Side-chain changes in a minibinder designed against a ParB/Sulfiredoxin domain-containing protein

A tryptophan on one helix marked this site on the target, a ParB/Sulfiredoxin domain-containing protein. Charged residues followed it along the helix, and a proline-rich loop formed another part of the surface. The minibinder had 67 residues, with two helices joined by a loop. Nothing here was measured: all structures were predicted, and each effect came from comparing the computed interfaces.

Target sequence: MMTEPTNRRAMNGLRRMSTMSWELVEVACLRPHEQTLPWRVEEMVEKIQRNKYFHKPLLVDRSTMTILDGHHRHQASLRLGLKRVPAMVFDYQEDERIVVEAWPPTPRGSVSKALVVQMAENGLLMEPKSSKHSIHVDIPRLRIPLEALTS

Starting binder sequence: QSLEELEDLSYEEYAKEILADALDDDDDEEVTPERVAKYSAVLRQYFRLYRDYFIEKYLKKYLKRNQ

Computed backbone of the complex, before any changes:
Amino acid sequence: MMTEPTNRRAMNGLRRMSTMSWELVEVACLRPHEQTLPWRVEEMVEKIQRNKYFHKPLLVDRSTMTILDGHHRHQASLRLGLKRVPAMVFDYQEDERIVVEAWPPTPRGSVSKALVVQMAENGLLMEPKSSKHSIHVDIPRLRIPLEALTS
Amino acid sequence: QSLEELEDLSYEEYAKEILADALDDDDDEEVTPERVAKYSAVLRQYFRLYRDYFIEKYLKKYLKRNQ
Repeated sequence: MMTEPTNRRAMNGLRRMSTMSWELVEVACLRPHEQTLPWRVEEMVEKIQRNKYFHKPLLVDRSTMTILDGHHRHQASLRLGLKRVPAMVFDYQEDERIVVEAWPPTPRGSVSKALVVQMAENGLLMEPKSSKHSIHVDIPRLRIPLEALTS
Repeated sequence: QSLEELEDLSYEEYAKEILADALDDDDDEEVTPERVAKYSAVLRQYFRLYRDYFIEKYLKKYLKRNQ
């Protein structure tokens, strides 16, 4: 049984790399703040179906379940009938490791964390790719079988 | 020479950047001329919304390169 030394080493690495681990969250509880590109949603659905696993966690605000990053993966999850997805959950408004800005940057446009949360709470969506989150936390690559996400 | 020519040059350079940003969910996906062409209507709409910003950004690169 080689799992104990591997589990112990992985646990130690996770404690150093991630004061922030990922967890499974309910897809139905997620609140988007940004529109998606239909062609990109279709591509994401095809990729996830071909892989048969979910590859990257969404980034989510704890207090509002606002999607910070992963809107196309969220839409793909809905189309695939997934009930849960992996997410890294942040105390977003207080977390200095996350910075948001308008994209492209313009003198007329600004985006704040408060605006992002307000959009999500009111069921409003920004134009696609109009906010950019810079995240200074390592994002793990995942291989979560889709069968584990359908219930 | 013309503003239209500068706009076309700025669009081409920035369209790849906009598309790459849209694909950023996956590190291993490529921006190809075929993908740019496939989504050109969406990409050009973004360009029109921020036309002056993109033209100014391109002009700064051109002037800096020629200094």

At the start, the binder's first helix set Leu19 and Ala22 against target Trp39, and its acidic loop paired with target Arg40 and Lys47. Its second helix ran from target Trp39 and Glu43 to the loop around Pro104. Mutations were all made in the binder, and each trial was built on and compared with the reference, the best design up to that point.

In trial 1, Ile18Phe+Arg35Tyr raised predicted affinity and became the reference. On the first helix, Ile18 had made no consistent contact, whereas Phe18 reached target Leu37, Trp103 and Lys129. On the second, Arg35 had formed a salt bridge with target Glu43 but lay near the like-charged Arg40; Tyr35 rested against Glu43 and hydrogen-bonded to it. Added packing and reduced repulsion could both have helped, and the binder also shifted position.

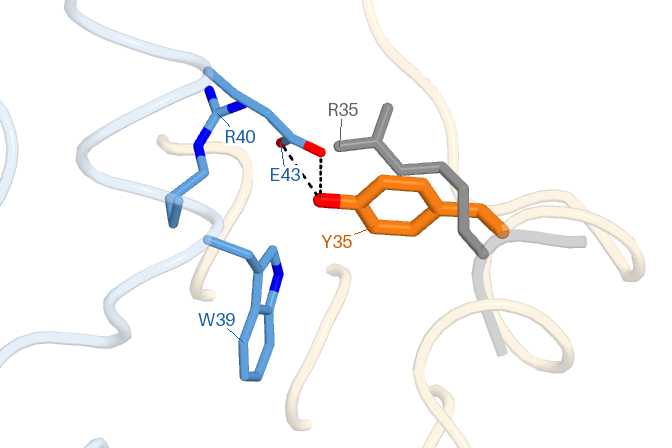
Arg35Tyr is shown with target Trp39, Arg40 and Glu43, with the old side chain gray, the new one orange and target residues blue. Here and below, any dashes link polar atoms that lie close in one sampled model; the text goes by what most predictions agree on, which may be fewer bonds.

Trial 2, Phe18Met+Asp21Lys, left predicted affinity about level and was not kept. Met18 retained the phenylalanine's partners and added target Pro128. Lys21 gave up a salt bridge to target Lys129 but lay against it and Trp103. Gains and losses may have balanced.

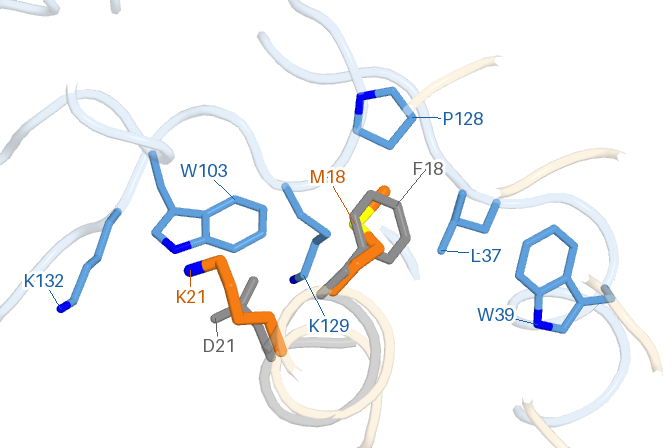
Phe18Met+Asp21Lys is shown among target Leu37, Trp103, Pro128 and Lys129.

With Asp24Leu+Asp27His+Tyr35Phe in trial 3, predicted affinity fell sharply, and the reference stood. Binder Asp24 had formed salt bridges with target Lys56 and Arg73, Asp27 had grazed target Arg141, and Tyr35 had hydrogen-bonded to target Glu43. The variant could not be placed reliably, perhaps because it lacked the two carboxylates and the hydroxyl.

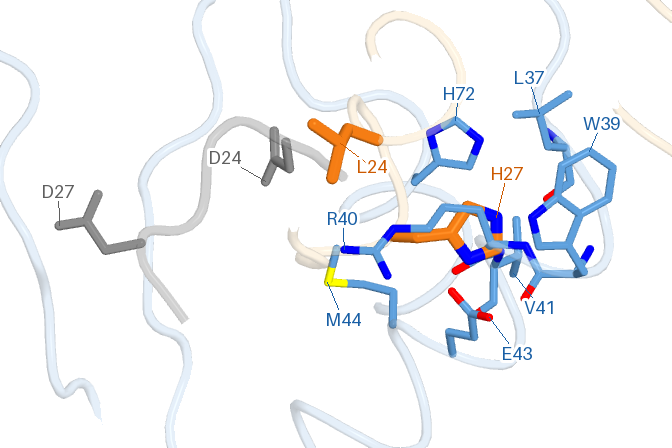
Asp24Leu+Asp27His is overlaid on the reference pose, near target Trp39, Arg40, Glu43 and Met44.

Ala22Val, in trial 4, had a positive predicted effect and was carried forward. Ala22, on the first helix, had made a backbone hydrogen bond with target Arg40; valine nestled against target Trp39, Arg40 and Lys129. Its extra methyl groups probably filled space between the indole ring and the aliphatic stems of the basic residues. Binder Asp25 also gained a salt bridge to target Arg73.

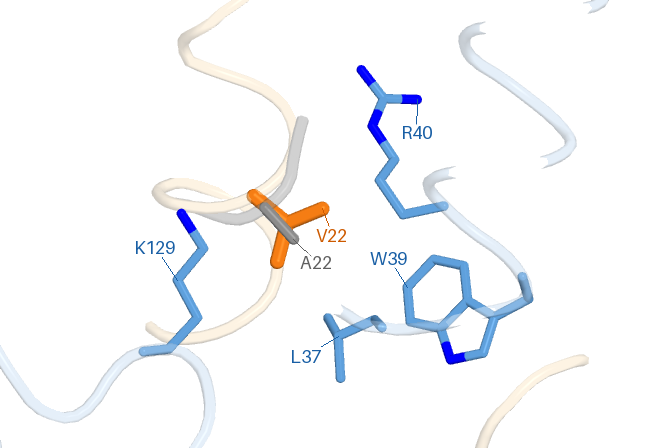
Ala22Val is shown with target Leu37, Trp39, Arg40 and Lys129.

Trial 5 introduced Asp25Lys+Glu29Trp+Tyr39Phe, which had a large negative predicted effect and was discarded. Binder Asp25 had paired with target Arg73, Glu29 with target Arg40 and Lys47, and Tyr39 had hydrogen-bonded to target Glu43. No dependable binding mode emerged. Reversing one charge and removing another plausibly suited this basic surface poorly, though the lost hydroxyl may also have mattered.

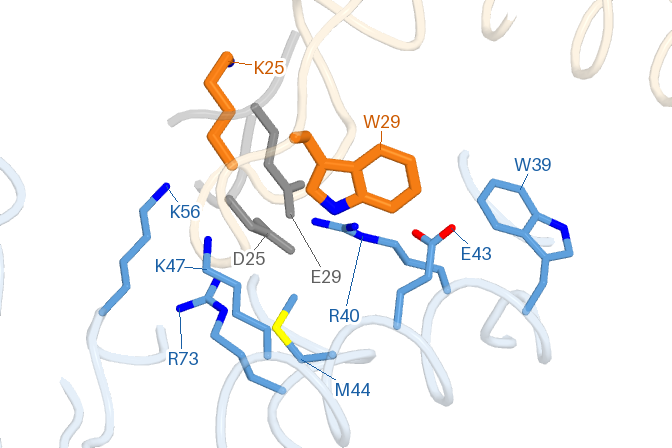
Asp25Lys+Glu29Trp is superimposed on the reference pose, beside target Arg40, Lys47, Lys56 and Arg73.

Phe18Leu+Asp26Tyr, in trial 6, lowered predicted affinity steeply and was dropped. It removed the ring that met target Leu37, Trp103 and Lys129, along with a salt bridge from the binder's loop to target Lys47. Either loss could have been responsible, and the variant's placement was too uncertain to assign new contacts.

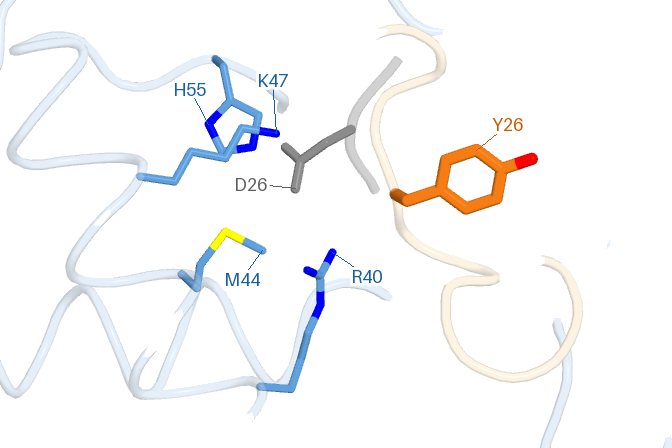
Asp26Tyr is shown near target Arg40, Met44, Lys47 and His55.

In trial 7, Leu23Glu alone caused a large fall in predicted affinity and was rejected. Leu23 had only brushed target Arg40, so its contacts did not explain why the variant lacked a well-defined pose. The leucine may have supported the binder's own fold.

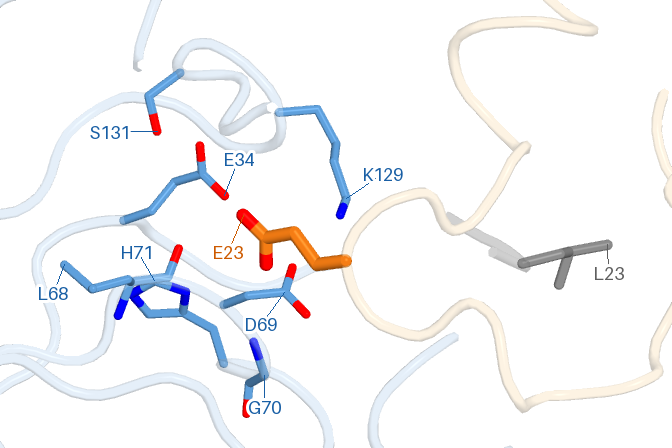
Leu23Glu is laid onto the reference pose, with target Glu34, Asp69, His71 and Lys129.

Trial 8 tested Asp21Asn+Tyr39Arg; predicted affinity rose, and both mutations were kept. Asn21 exchanged the salt bridge to target Lys129 for a backbone hydrogen bond and also hydrogen-bonded to target Lys132. On the binder's second helix, Arg39 stayed against target Trp39 and replaced a hydrogen bond to target Glu43 with a salt bridge. Arginine can lie along an aromatic ring while pairing with an acid, but its share of the gain was not isolated.

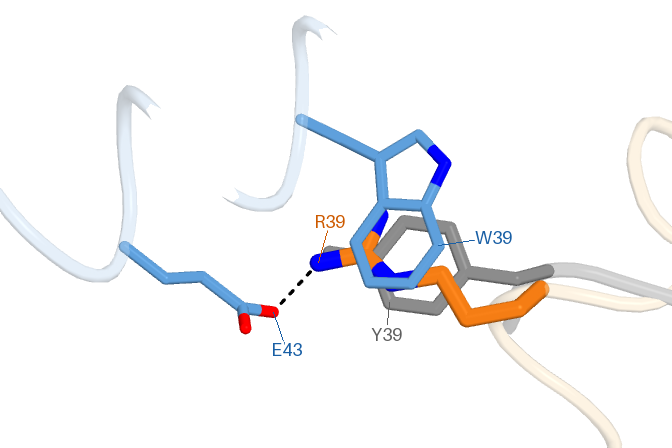
Binder Tyr39Arg is shown beside target Trp39 and Glu43.

For Asp27His+Tyr53Phe, trial 9, the predicted effect was negative, and the reference was retained. His27 lost the aspartate's salt bridge to target Arg141. Tyr53 had covered target Pro104, Pro105 and Thr106, while Phe53 met only Pro105. The binder also moved, separating its Phe18 from target Leu37 and its Leu19 from target Trp39, so the cost may have been spread across the interface.

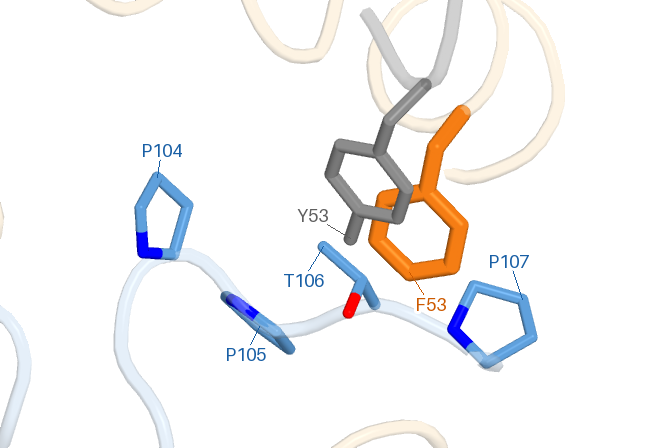
Tyr53Phe is shown against target Pro104, Pro105, Thr106 and Pro107.

Glu17Phe+Tyr50Lys+Phe54Trp reduced predicted affinity in trial 10 and was set aside. Binder Tyr50 had rested on target Pro104, and Phe54 on both Trp103 and Pro104, but neither replacement held a lasting contact. Phe17 only skimmed target Trp103, where Glu17 had packed. The original rings appeared to fit this loop better than a charged chain and a bulkier ring.

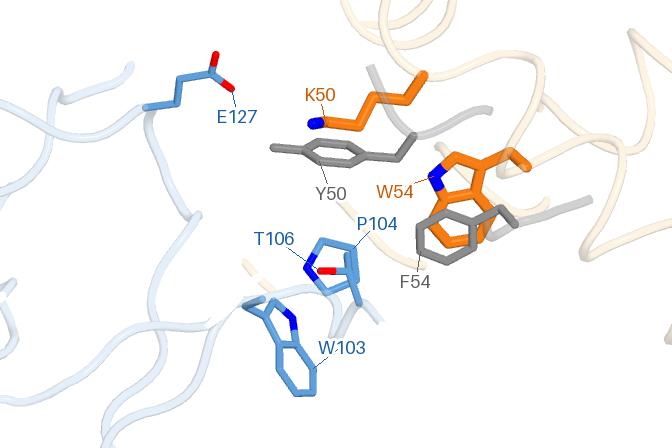
Tyr50Lys+Phe54Trp is shown with target Trp103, Pro104, Thr106 and Glu127.

In trial 11, Tyr14Phe+Asp27Glu+Glu29Asp raised predicted affinity and became the reference. Phe14 remained on target Trp103, Asp29 preserved the salt bridge to target Arg40, and Glu27 kept only a marginal contact with target Arg141. The benefit may have been indirect, since binder Leu23 settled against target Arg40, while Asp25 gained a salt bridge to Arg40, met target Met44 and no longer lay near the like-charged target Asp69.

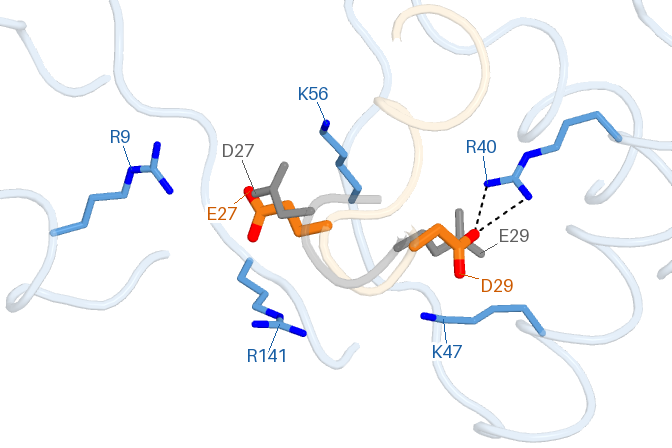
Asp27Glu+Glu29Asp is shown among target Arg40, Lys47, Lys56 and Arg141.

Trial 12, Glu17Phe+Asp25Ser, had a strongly negative predicted effect and was not adopted. Ser25 made a backbone hydrogen bond with target Lys56 but lost the aspartate's contacts with target Arg40, Met44 and His55. Phe17 lay against target Trp103 while binder Phe14 and Phe18 lost touch with it, suggesting competition for the same ring.

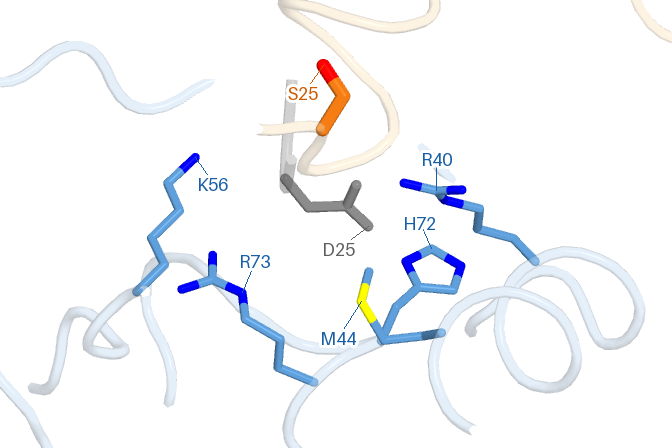
Asp25Ser is shown with target Arg40, Met44, Lys56 and Arg73.

Asn21Asp+Val22Ala+Glu27Asp restored three starting residues in trial 13, and predicted affinity fell far below that of the reference, which stood. Salt bridges to target Lys129 and Arg141 returned. However, Ala22 lost the valine's packing against target Leu37, Trp39, Arg40 and Lys129, and binder Asp25 lost its bridge to Arg40. Given trial 4, removing the valine probably contributed.

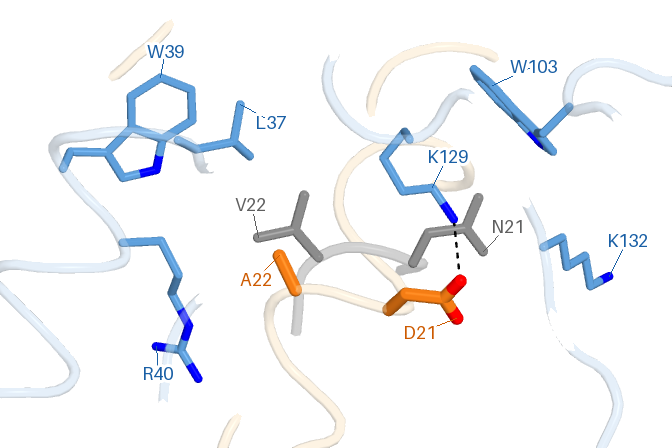
Asn21Asp+Val22Ala is shown near target Leu37, Trp39, Arg40 and Lys129.

With Glu17Ile+Val42Phe+Leu49Asp in trial 14, predicted affinity fell, and none of the mutations was kept. Ile17 met target Trp103 as binder Phe14 left it. Phe42 stayed on target Trp39 and reached Leu37, while binder Tyr46 traded its packing on target Leu37 and Pro128 for a hydrogen bond to the Pro128 backbone. Asp49 lost the leucine's contact with target Glu127, possibly through charge repulsion. The new nonpolar contacts seemed to displace existing ones.

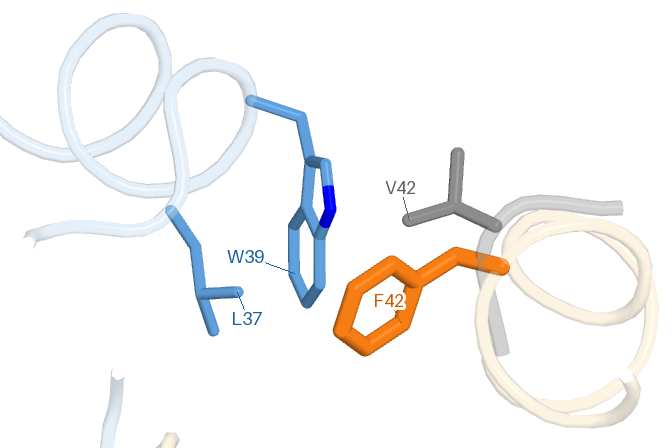
Val42Phe is shown beside target Leu37 and Trp39.

Val36Ile, in trial 15, had an essentially neutral predicted effect and was not retained. Neither side chain at this second-helix position made a persistent contact with the target.

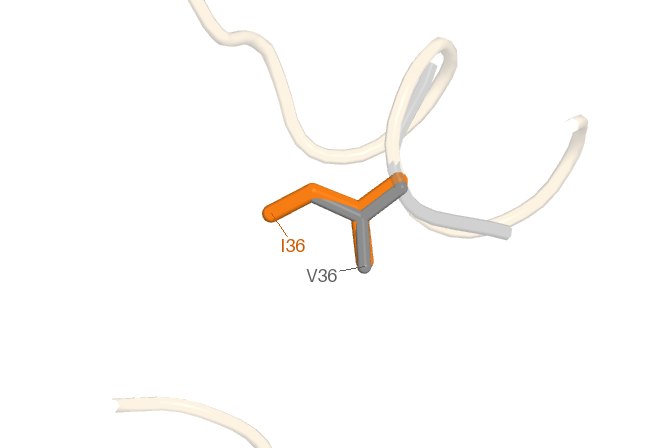
Val36Ile is shown with no target residue close enough to draw.

Trial 16 combined Val36Ile+Arg65Glu; predicted affinity held about steady, and the reference was unchanged. Neither position engaged the target before or after, which probably explained why even a charge reversal was tolerated.

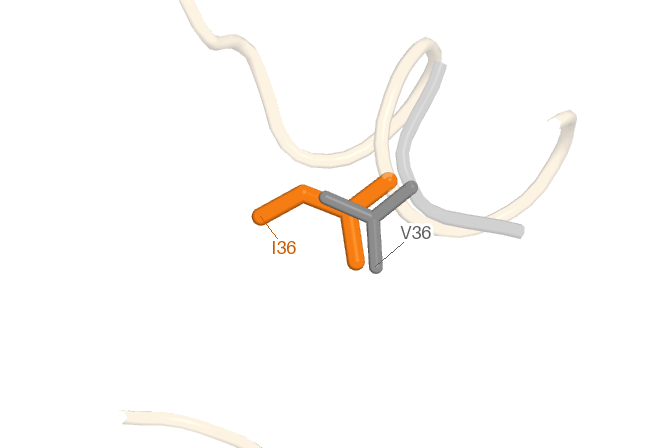
Val36Ile is shown in the double mutant, with no target residue in drawing range.

In trial 17, Asp25Leu brought a steep fall in predicted affinity and was discarded. Asp25 had paired with target Arg40, lain against Met44 and made a backbone hydrogen bond with His55; leucine scarcely reached target Arg40 and Lys56. The binder shifted, and its Phe14, Phe18 and Val22 each lost some packing. Together with the lysine and serine variants, this suggested that the aspartate helped anchor the end of the first helix.

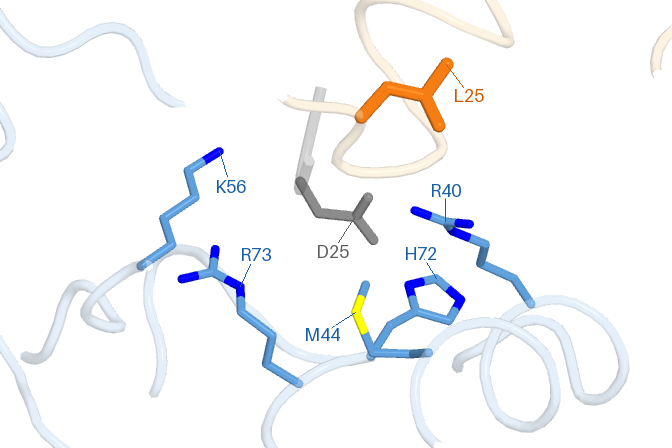
Asp25Leu is shown with target Arg40, Met44, Lys56 and Arg73.

The best design was that of trial 11, with a predicted affinity far above the start and a confidently modelled interface. It carried Tyr14Phe+Ile18Phe+Asp21Asn+Ala22Val+Asp27Glu+Glu29Asp+Arg35Tyr+Tyr39Arg.

Final binder sequence: QSLEELEDLSYEEFAKEFLANVLDDDEDDEVTPEYVAKRSAVLRQYFRLYRDYFIEKYLKKYLKRNQ

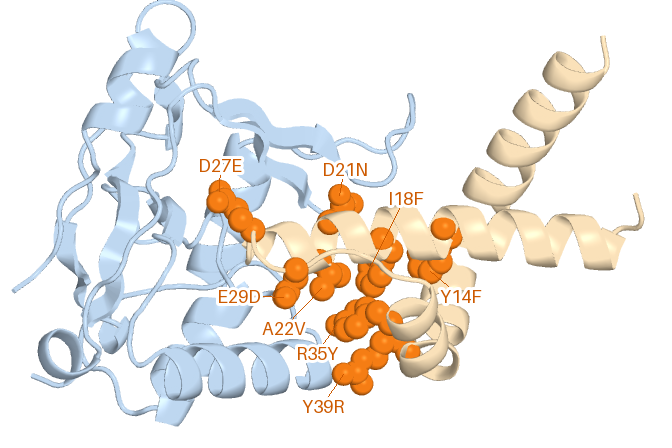
The whole final complex is shown with the target pale blue, the binder pale orange and side chains that differ from the start as orange spheres.

Overall, the predictions favored a nonpolar face on the binder's first helix, with Phe14, Phe18, Leu19 and Val22 covering target Leu37, Trp39, Trp103 and Lys129. Valine at position 22 was the only gain shown in isolation. They also favored acids at binder positions 25, 26, 28 and 29, facing target Arg40, Lys47 and Arg141, with the clearest evidence for Asp25. On the second helix, the preferred design used Tyr35 and Arg39 both to lie against target Trp39 and to bond with Glu43. Its aromatic Tyr46 met target Leu37 and Pro128, while Tyr50, Tyr53 and Phe54 covered the target loop from Trp103 to Thr106.

The predictions disfavored glutamate in place of binder Leu23 and leucine in place of Asp25. Combined mutations argued, less directly, against stripping acids from the binder's loop, placing charges at positions 49 and 50, or adding bulky nonpolar groups at positions 17, 42 and 54, beside packing that was already in place.